The target is the bacterial toxin RelE4.

Target sequence: MLIGAFMQNRPVRWLALALEDLHEIAAYLAEKDSDAGKQIAQCVWNAGQSLASMPSRGRAGRVAGTRELVLVDFPYFIAYRVVKSEVQILRVLHTARRYPQ

Starting nanobody, numbered sequentially along the chain: ELQLVESGGGLVQAGGSLTVSCAASGRTISDFAMGWSRQAPGKERELVAVIVRGGSTFYADTVKGRFTISRDNAKNTLYLQMNSLKPEDTAMYYCAAYTADDPDHNYWGQGTQVTVSG

Backbone model:
Amino acid sequence: MLIGAFMQNRPVRWLALALEDLHEIAAYLAEKDSDAGKQIAQCVWNAGQSLASMPSRGRAGRVAGTRELVLVDFPYFIAYRVVKSEVQILRVLHTARRYPQ
Amino acid sequence: ELQLVESGGGLVQAGGSLTVSCAASGRTISDFAMGWSRQAPGKERELVAVIVRGGSTFYADTVKGRFTISRDNAKNTLYLQMNSLKPEDTAMYYCAAYTADDPDHNYWGQGTQVTVSG
């Protein structure tokens, strides 16, 4: 049953470091424009949540075994991996930031 | 060891409001990103609200504008204020604390039932 249901939603789980990345983005953006900053940070979070039903949405990542979802409207990407029981959000980073270093 | 106990669930009419609480002991909740997840019978658990260590909050689209997550560090307690409740909000609500790099060591409460009728 479960083997044949690979297209079922997997829970998305955010590592605490990825949640801290989101906070840093939200805080940075709120200093410039509080309402726009909240909206952008929420869009990034929503994009991460979408991976529950679309785990292949991102491209093959720079780190082996990971994927990267590059956001169309914002200079951020989500580094994640898909494992048997869930999608794990590893980082949320600015596209200009060095990664994985 | 961090222990989490939810309370405040109950039966409420559609359009009504309810606050659920999560009392924490053993550790200080300010050390964690915290969240509320919900699970209706036969459905997958859904993360509905999160508050990160620095205070930013994020919500599922299905609850944004209606639910507010907050915490009181002095009382070591997390809250979810739920307004404009709909029958679709009926679920067991779980409090969670997220650990850094080990997803298998997240802390969970036992849940509190919220039932929205009408």

All structures and binding effects here are computed, and none has been tested experimentally.

For the F58M variant, the predicted strength of binding shrinks. F58 sits in the binder's CDR2, where its ring packs against target residues L22, A41 and W45. With methionine there, the complex has no reliable modeled arrangement. Methionine is still hydrophobic, so the patch may need the broad, rigid face of a ring. The starting sequence remains the working design.

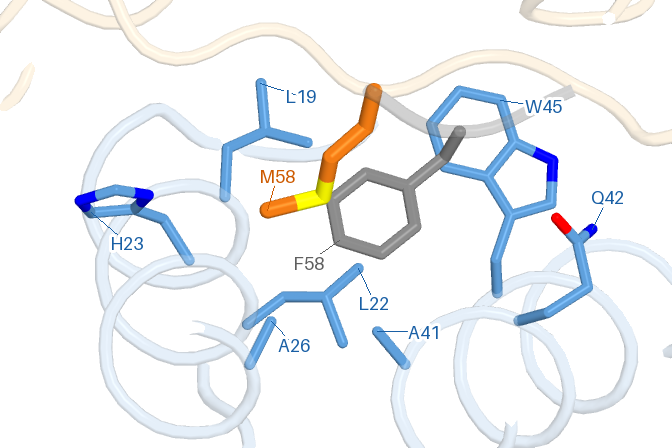
Binder edit F58M, with the old side chain in gray, the new one in orange and target residues, including L22, A41 and W45, in blue. These views use one predicted model apiece and draw its polar contacts as dashes; some don't hold up in repeat predictions, and the text doesn't count them.

F58R is predicted to render the binder less potent at binding the target. Again, the binder cannot be placed with confidence. Arginine brings a charge to a position that faced target L22, A41 and W45, and burying it among nonpolar side chains would probably be costly.

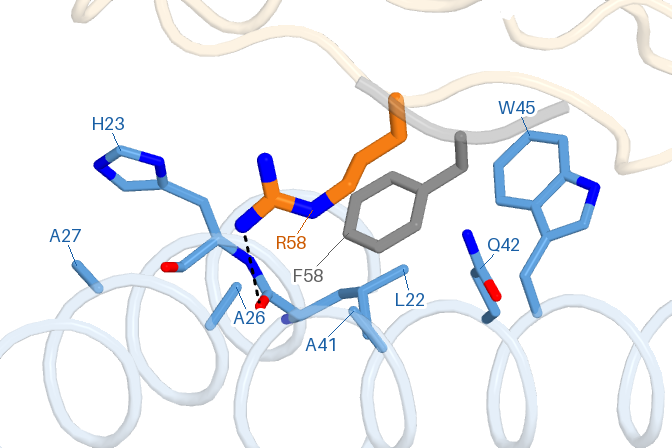
Binder edit F58R near target L22, A41, Q42 and W45.

Scoring V52Y suggests poorer binding to the target. V52, also in CDR2, lies against target L19 and H23. The tyrosine variant gives no dependable structure to inspect, but a reasonable guess is that its large ring overfills a space suited to valine.

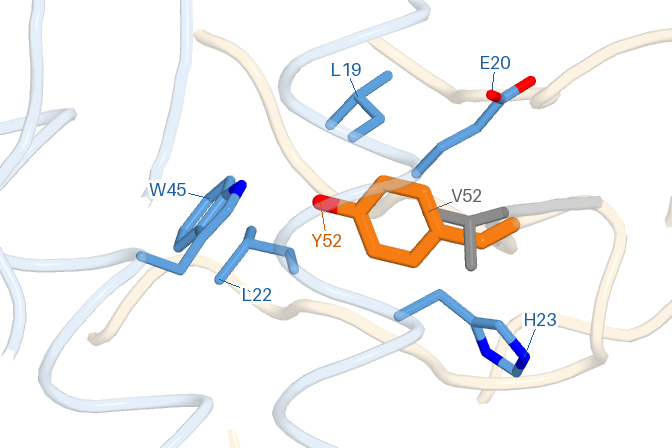
Binder edit V52Y, overlaid on the earlier design's pose, with target L19, E20 and H23.

If V52T/F58K were made, binding would probably be compromised. The pair alters both the valine against target L19 and H23 and the ring against target L22, A41 and W45, and the binding mode becomes uncertain. Threonine keeps valine's shape while adding a hydroxyl, whereas lysine introduces a flexible, charged chain. This variant cannot separate their effects, and neither edit is kept.

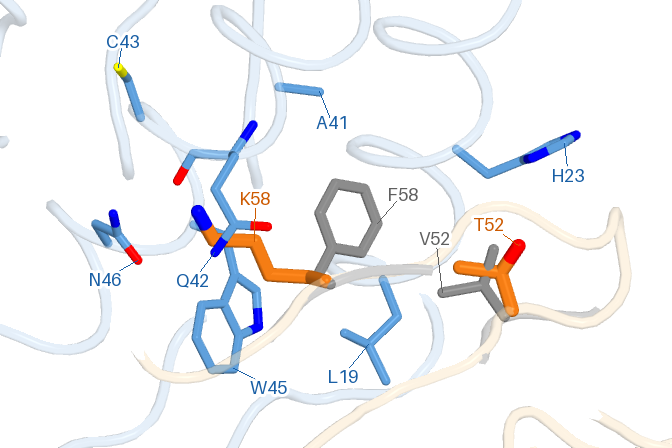
Binder edits V52T/F58K, overlaid on the earlier design's pose, with target L19, H23, A41 and W45.

With F58Q, the computed strength of binding falls. Glutamine is neutral, yet it too leaves the binder without a convincing placement. Charge is therefore unlikely to be the whole problem at position 58, since a polar amide also seems a poor substitute for a ring against target L22 and W45.

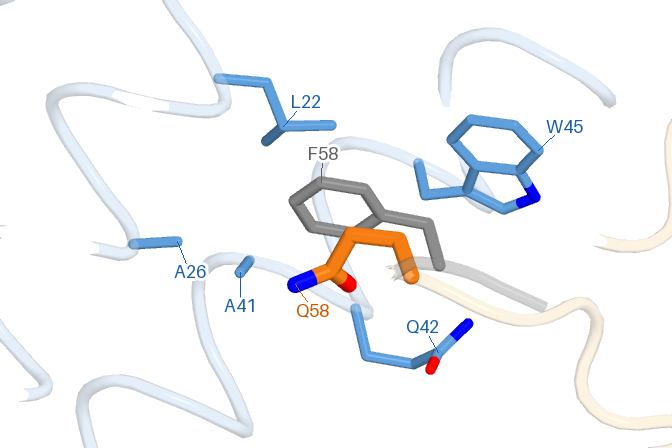
Binder edit F58Q beside target L22, A41 and W45.

Y59N leaves the binder less potent in the prediction. This CDR2 tyrosine only grazes target Q42 and W45, but with asparagine the modeled complex is unreliable. Such light contact does not explain the loss, although the ring might help support the stretch of binder that carries F58.

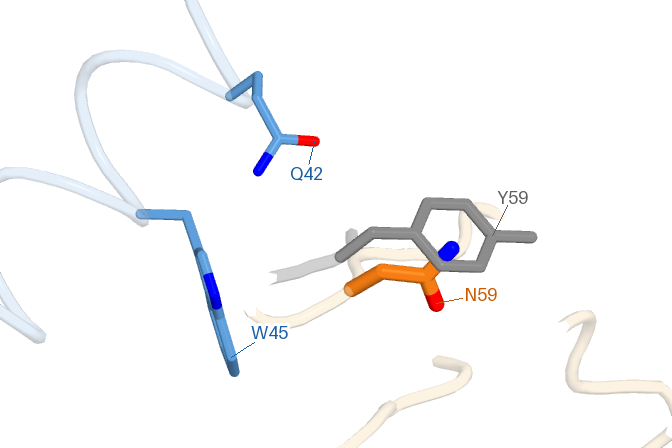
Binder edit Y59N with target Q42 and W45.

The estimate for F58Y points to poorer binding. Tyrosine keeps the ring that met target L22, A41 and W45 and adds only a hydroxyl, yet no trustworthy pose emerges. Aromaticity alone appears insufficient. The hydroxyl may lack either room or a hydrogen-bond partner to make up for the water it sheds.

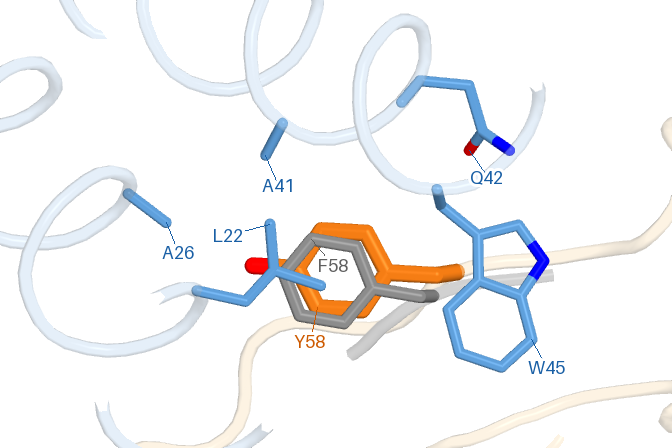
Binder edit F58Y among target L22, A26, A41, Q42 and W45.

If H105V were made, binding would probably be improved. Neither histidine nor valine at this CDR3 position keeps a consistent contact with the target, so the contacts offer no explanation. An indirect effect is possible, because branched valine restricts the backbone and could influence the loop's shape. H105V enters the working design.

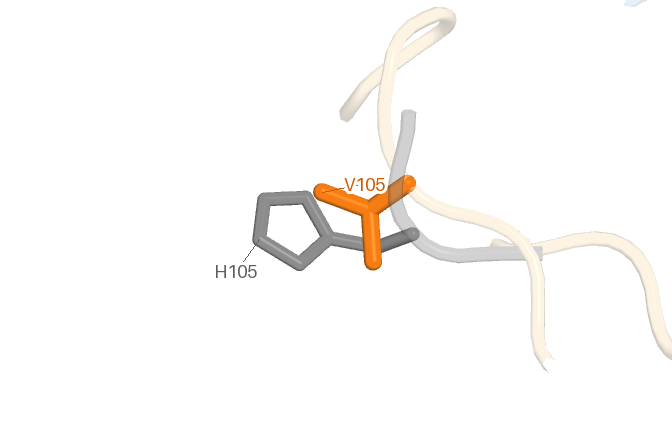
Binder edit H105V, with no target residue close enough to be drawn.

For the N106W variant, predicted binding weakens sharply. N106 in CDR3 just brushes target R13, and the tryptophan version cannot be positioned reliably. A bulky indole may crowd this spot or disturb the nearby binder residue P103, which has a backbone hydrogen bond with R13 in the starting complex. The edit is dropped.

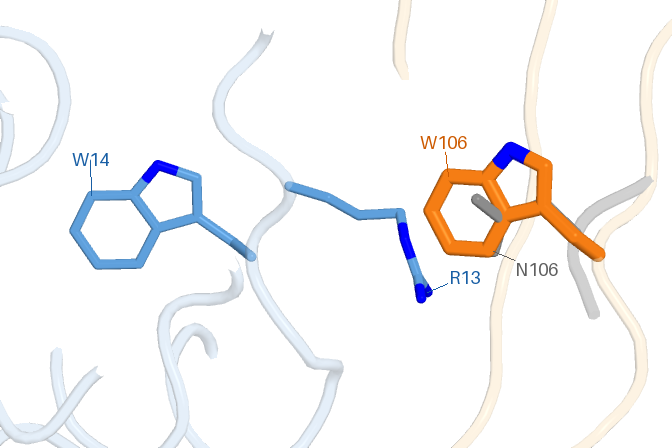
Binder edit N106W, overlaid on the earlier design's pose, with target R13 and W14.

T99S/N106D is expected to make the binder more potent. Within CDR3, position 99 stays in marginal contact with target A16, while position 106 goes from a faint touch to a salt bridge with target R13. Aspartate is about the size of asparagine, so it offers arginine an opposite charge without added bulk. That is a plausible contribution, but the gain belongs to the pair, and both edits are carried forward.

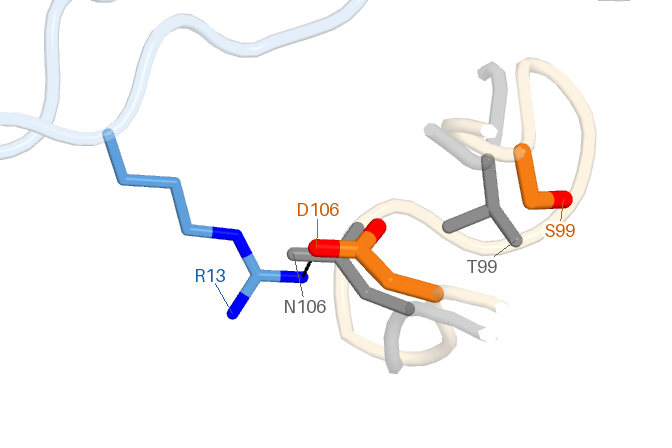
Binder edits T99S/N106D with target R13.

Scoring G54T suggests much poorer binding. G54 in CDR2 makes only glancing contact with target H23, and threonine leaves the binding mode unresolved. Glycine fits tight spaces and adopts backbone angles that branched residues resist, so either crowding or loop strain could be responsible. The working design keeps glycine.

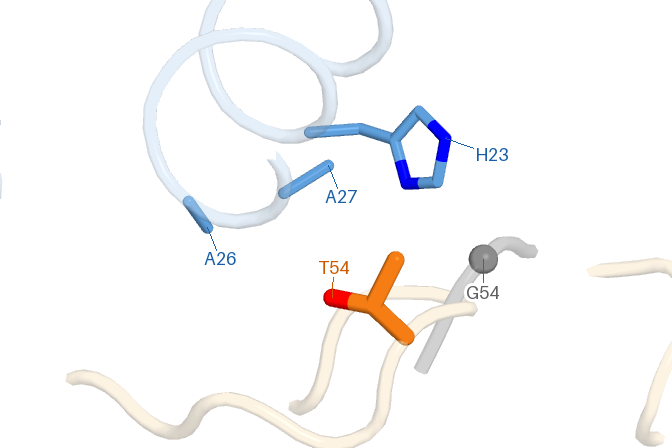
Binder edit G54T near target H23, A26 and A27.

Making A100F would probably improve binding. The CDR3 alanine hardly reaches target A16, whereas phenylalanine rests against A16, L17 and E20. Binder Y98 also gains packing against A16. The ring seems to cover helix surface that a methyl group leaves unused, and even glutamate offers nonpolar carbons below its charged tip. A100F joins the working design.

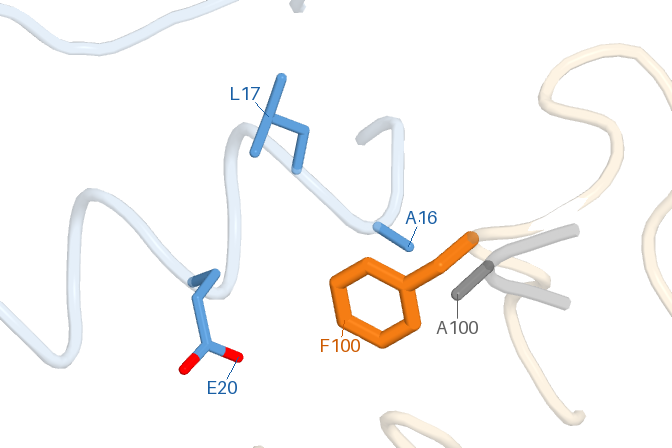
Binder edit A100F with target A16, L17 and E20.

When F58M is made in this updated working design, the modeled strength of binding shrinks. This time the contacts can be compared. Phenylalanine meets target L22, A41, Q42 and W45, while methionine retains only L22 and W45. Binder V50 picks up packing against target L19, apparently without making up the difference. This supports the idea that the ring's broad coverage matters.

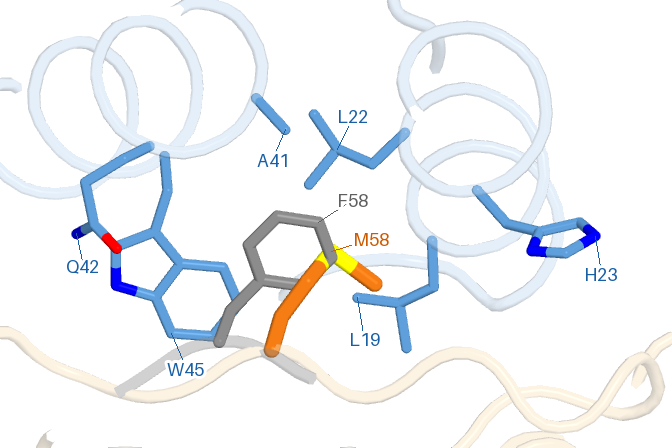
Binder edit F58M with target L19, L22, A41, Q42 and W45.

R53M renders the binder less potent, according to the prediction. R53 in CDR2 both lies against target E20 and forms a salt bridge with it. The methionine variant has only a backbone hydrogen bond to E20 at this position. A long neutral chain presumably cannot replace the attraction between opposite charges, and arginine stays.

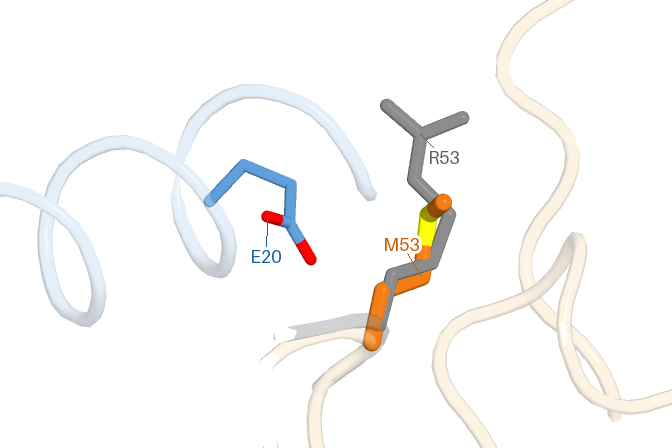
Binder edit R53M beside target E20.

The calculation for R53N/S99M suggests far poorer binding. Asparagine loses arginine's packing and salt bridge with target E20 and finds no lasting contact of its own. Methionine at 99, like serine, only skims target A16. Elsewhere, binder D104 gains a salt bridge to target R13, and binder F58 loses its packing against target Q42. Losing the hold on E20 probably contributes, though neither edit is tested alone.

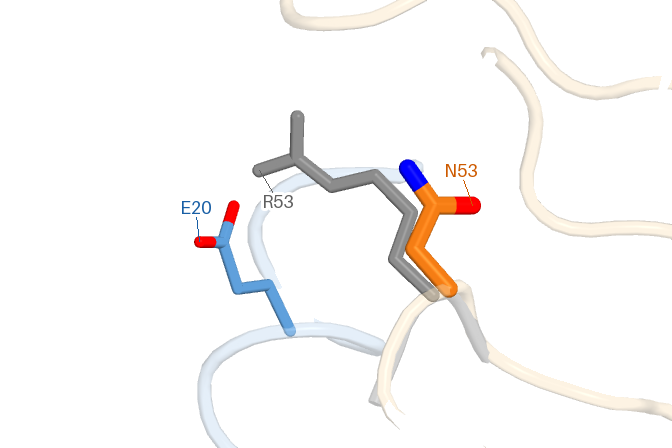
Binder edit R53N, from the R53N/S99M variant, with target E20.

If S56V were made, binding would likely suffer. S56 in CDR2 sits against target H23 and hydrogen-bonds to it. Valine has no hydroxyl and packs against target A26 instead, while binder V50 gains contact with target L19. The new nonpolar contacts appear to be worth less than the interaction with histidine, and serine is retained.

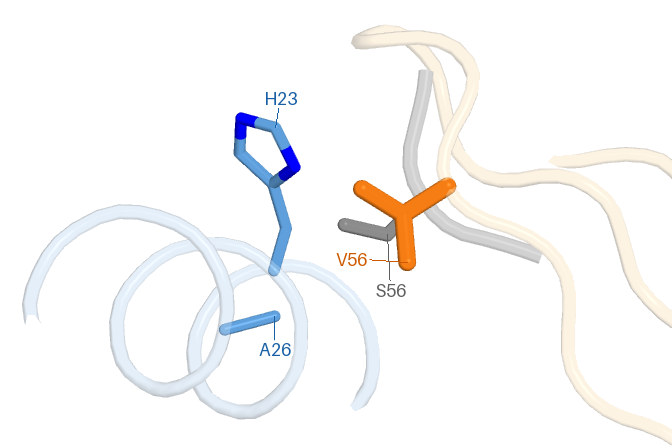
Binder edit S56V with target H23 and A26.

For the S99T variant, predicted binding declines. Both residues only graze target A16, but with threonine, binder F58 loses its packing against target Q42 and binder D104 gains a salt bridge to target R13. The extra methyl may shift CDR3 or the way the binder sits. Because this edit undoes half of T99S/N106D, it indicates that serine has value of its own in the current background. S99 stays.

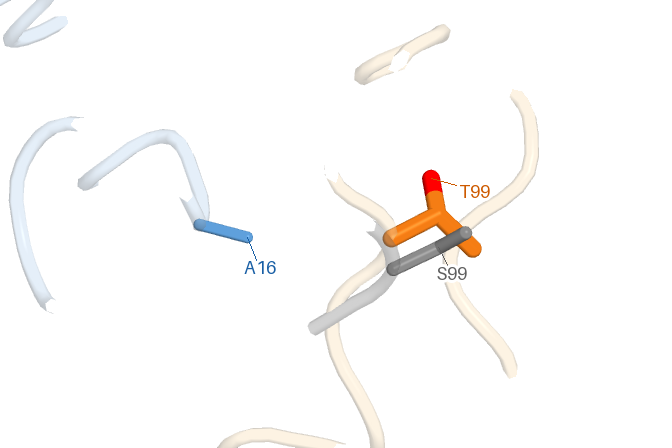
Binder edit S99T near target A16.

V52T is predicted to render the binder more potent. Threonine preserves valine's packing against target L19 and H23 and adds a hydrogen bond to H23. The likely benefit is a polar partner for histidine with almost no change in shape. In hindsight, lysine looks like the liability in V52T/F58K, although that background was different. V52T goes into the working design.

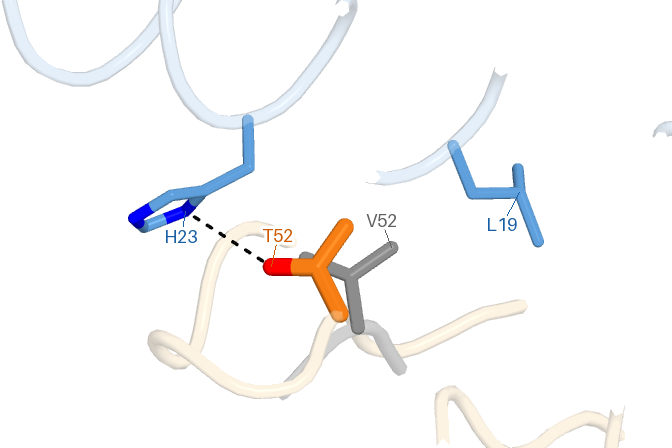
Binder edit V52T with target L19 and H23.

Scoring F58V/P103Y suggests greatly weakened binding. Valine at 58 still meets target A41, Q42 and W45 but no longer reaches L22. In CDR3, P103 packs against target L15 and has a backbone hydrogen bond with target R13, whereas tyrosine holds no stable contact. Binder Y98 also loses its packing against target A16. Shrinking the ring and removing proline's constraint on the loop could each hurt, but their shares are unknown. Neither edit is kept.

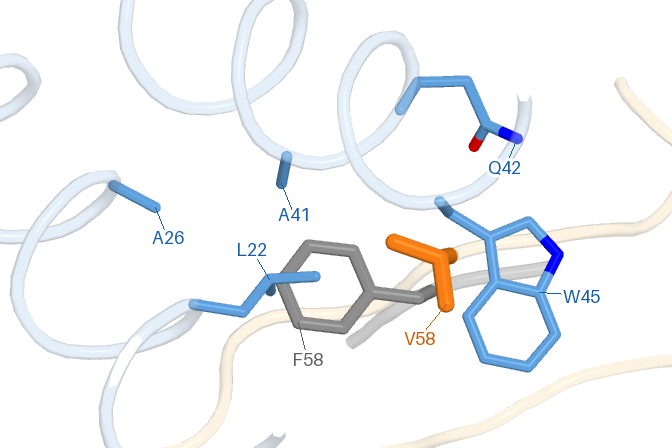
Binder edit F58V, from the F58V/P103Y variant, with target L22, A41, Q42 and W45.

The best design overall is V52T/T99S/A100F/H105V/N106D. It is predicted to bind far better than the starting nanobody, and its interface is modeled with confidence.

Final sequence: ELQLVESGGGLVQAGGSLTVSCAASGRTISDFAMGWSRQAPGKERELVAVITRGGSTFYADTVKGRFTISRDNAKNTLYLQMNSLKPEDTAMYYCAAYSFDDPDVDYWGQGTQVTVSG

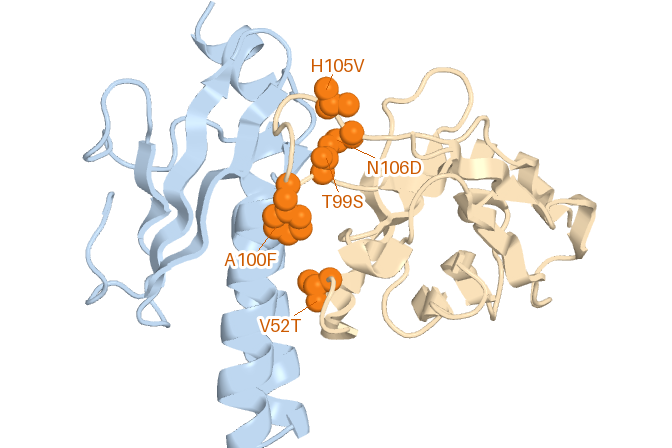
The whole final complex, with the target in pale blue, the binder in pale orange and side chains that differ from the start as orange spheres.

Against RelE4, the predictions favor nonpolar cover over the target's helices. Binder position 58 prefers phenylalanine over every substitute tried on the patch of target L22, A41, Q42 and W45. Binder L47 and V50 add packing against W45, and Y59 has a backbone hydrogen bond to it. Phenylalanine is also favored at binder position 100, where it covers target A16 and E20 in the final model, while binder Y98 meets target A16 and L19, and binder A33 meets L19.

Around that packing, the models favor matched polar partners. Target H23 takes small hydroxyl side chains at binder positions 52 and 56, target E20 takes arginine at 53, and target R13 pairs with aspartate at 106 while hydrogen-bonding to P103 through the backbone. Serine at 99 and valine at 105 are preferred for reasons their own contacts do not reveal.

The predictions argue against polar, charged or flexible replacements for binder F58, bulky aromatics at 52 or 106, and removing the charge at 53 or the hydroxyl at 56. They also favor leaving G54, Y59 and, less certainly, P103 alone, since even a residue that scarcely meets the target can be costly to replace.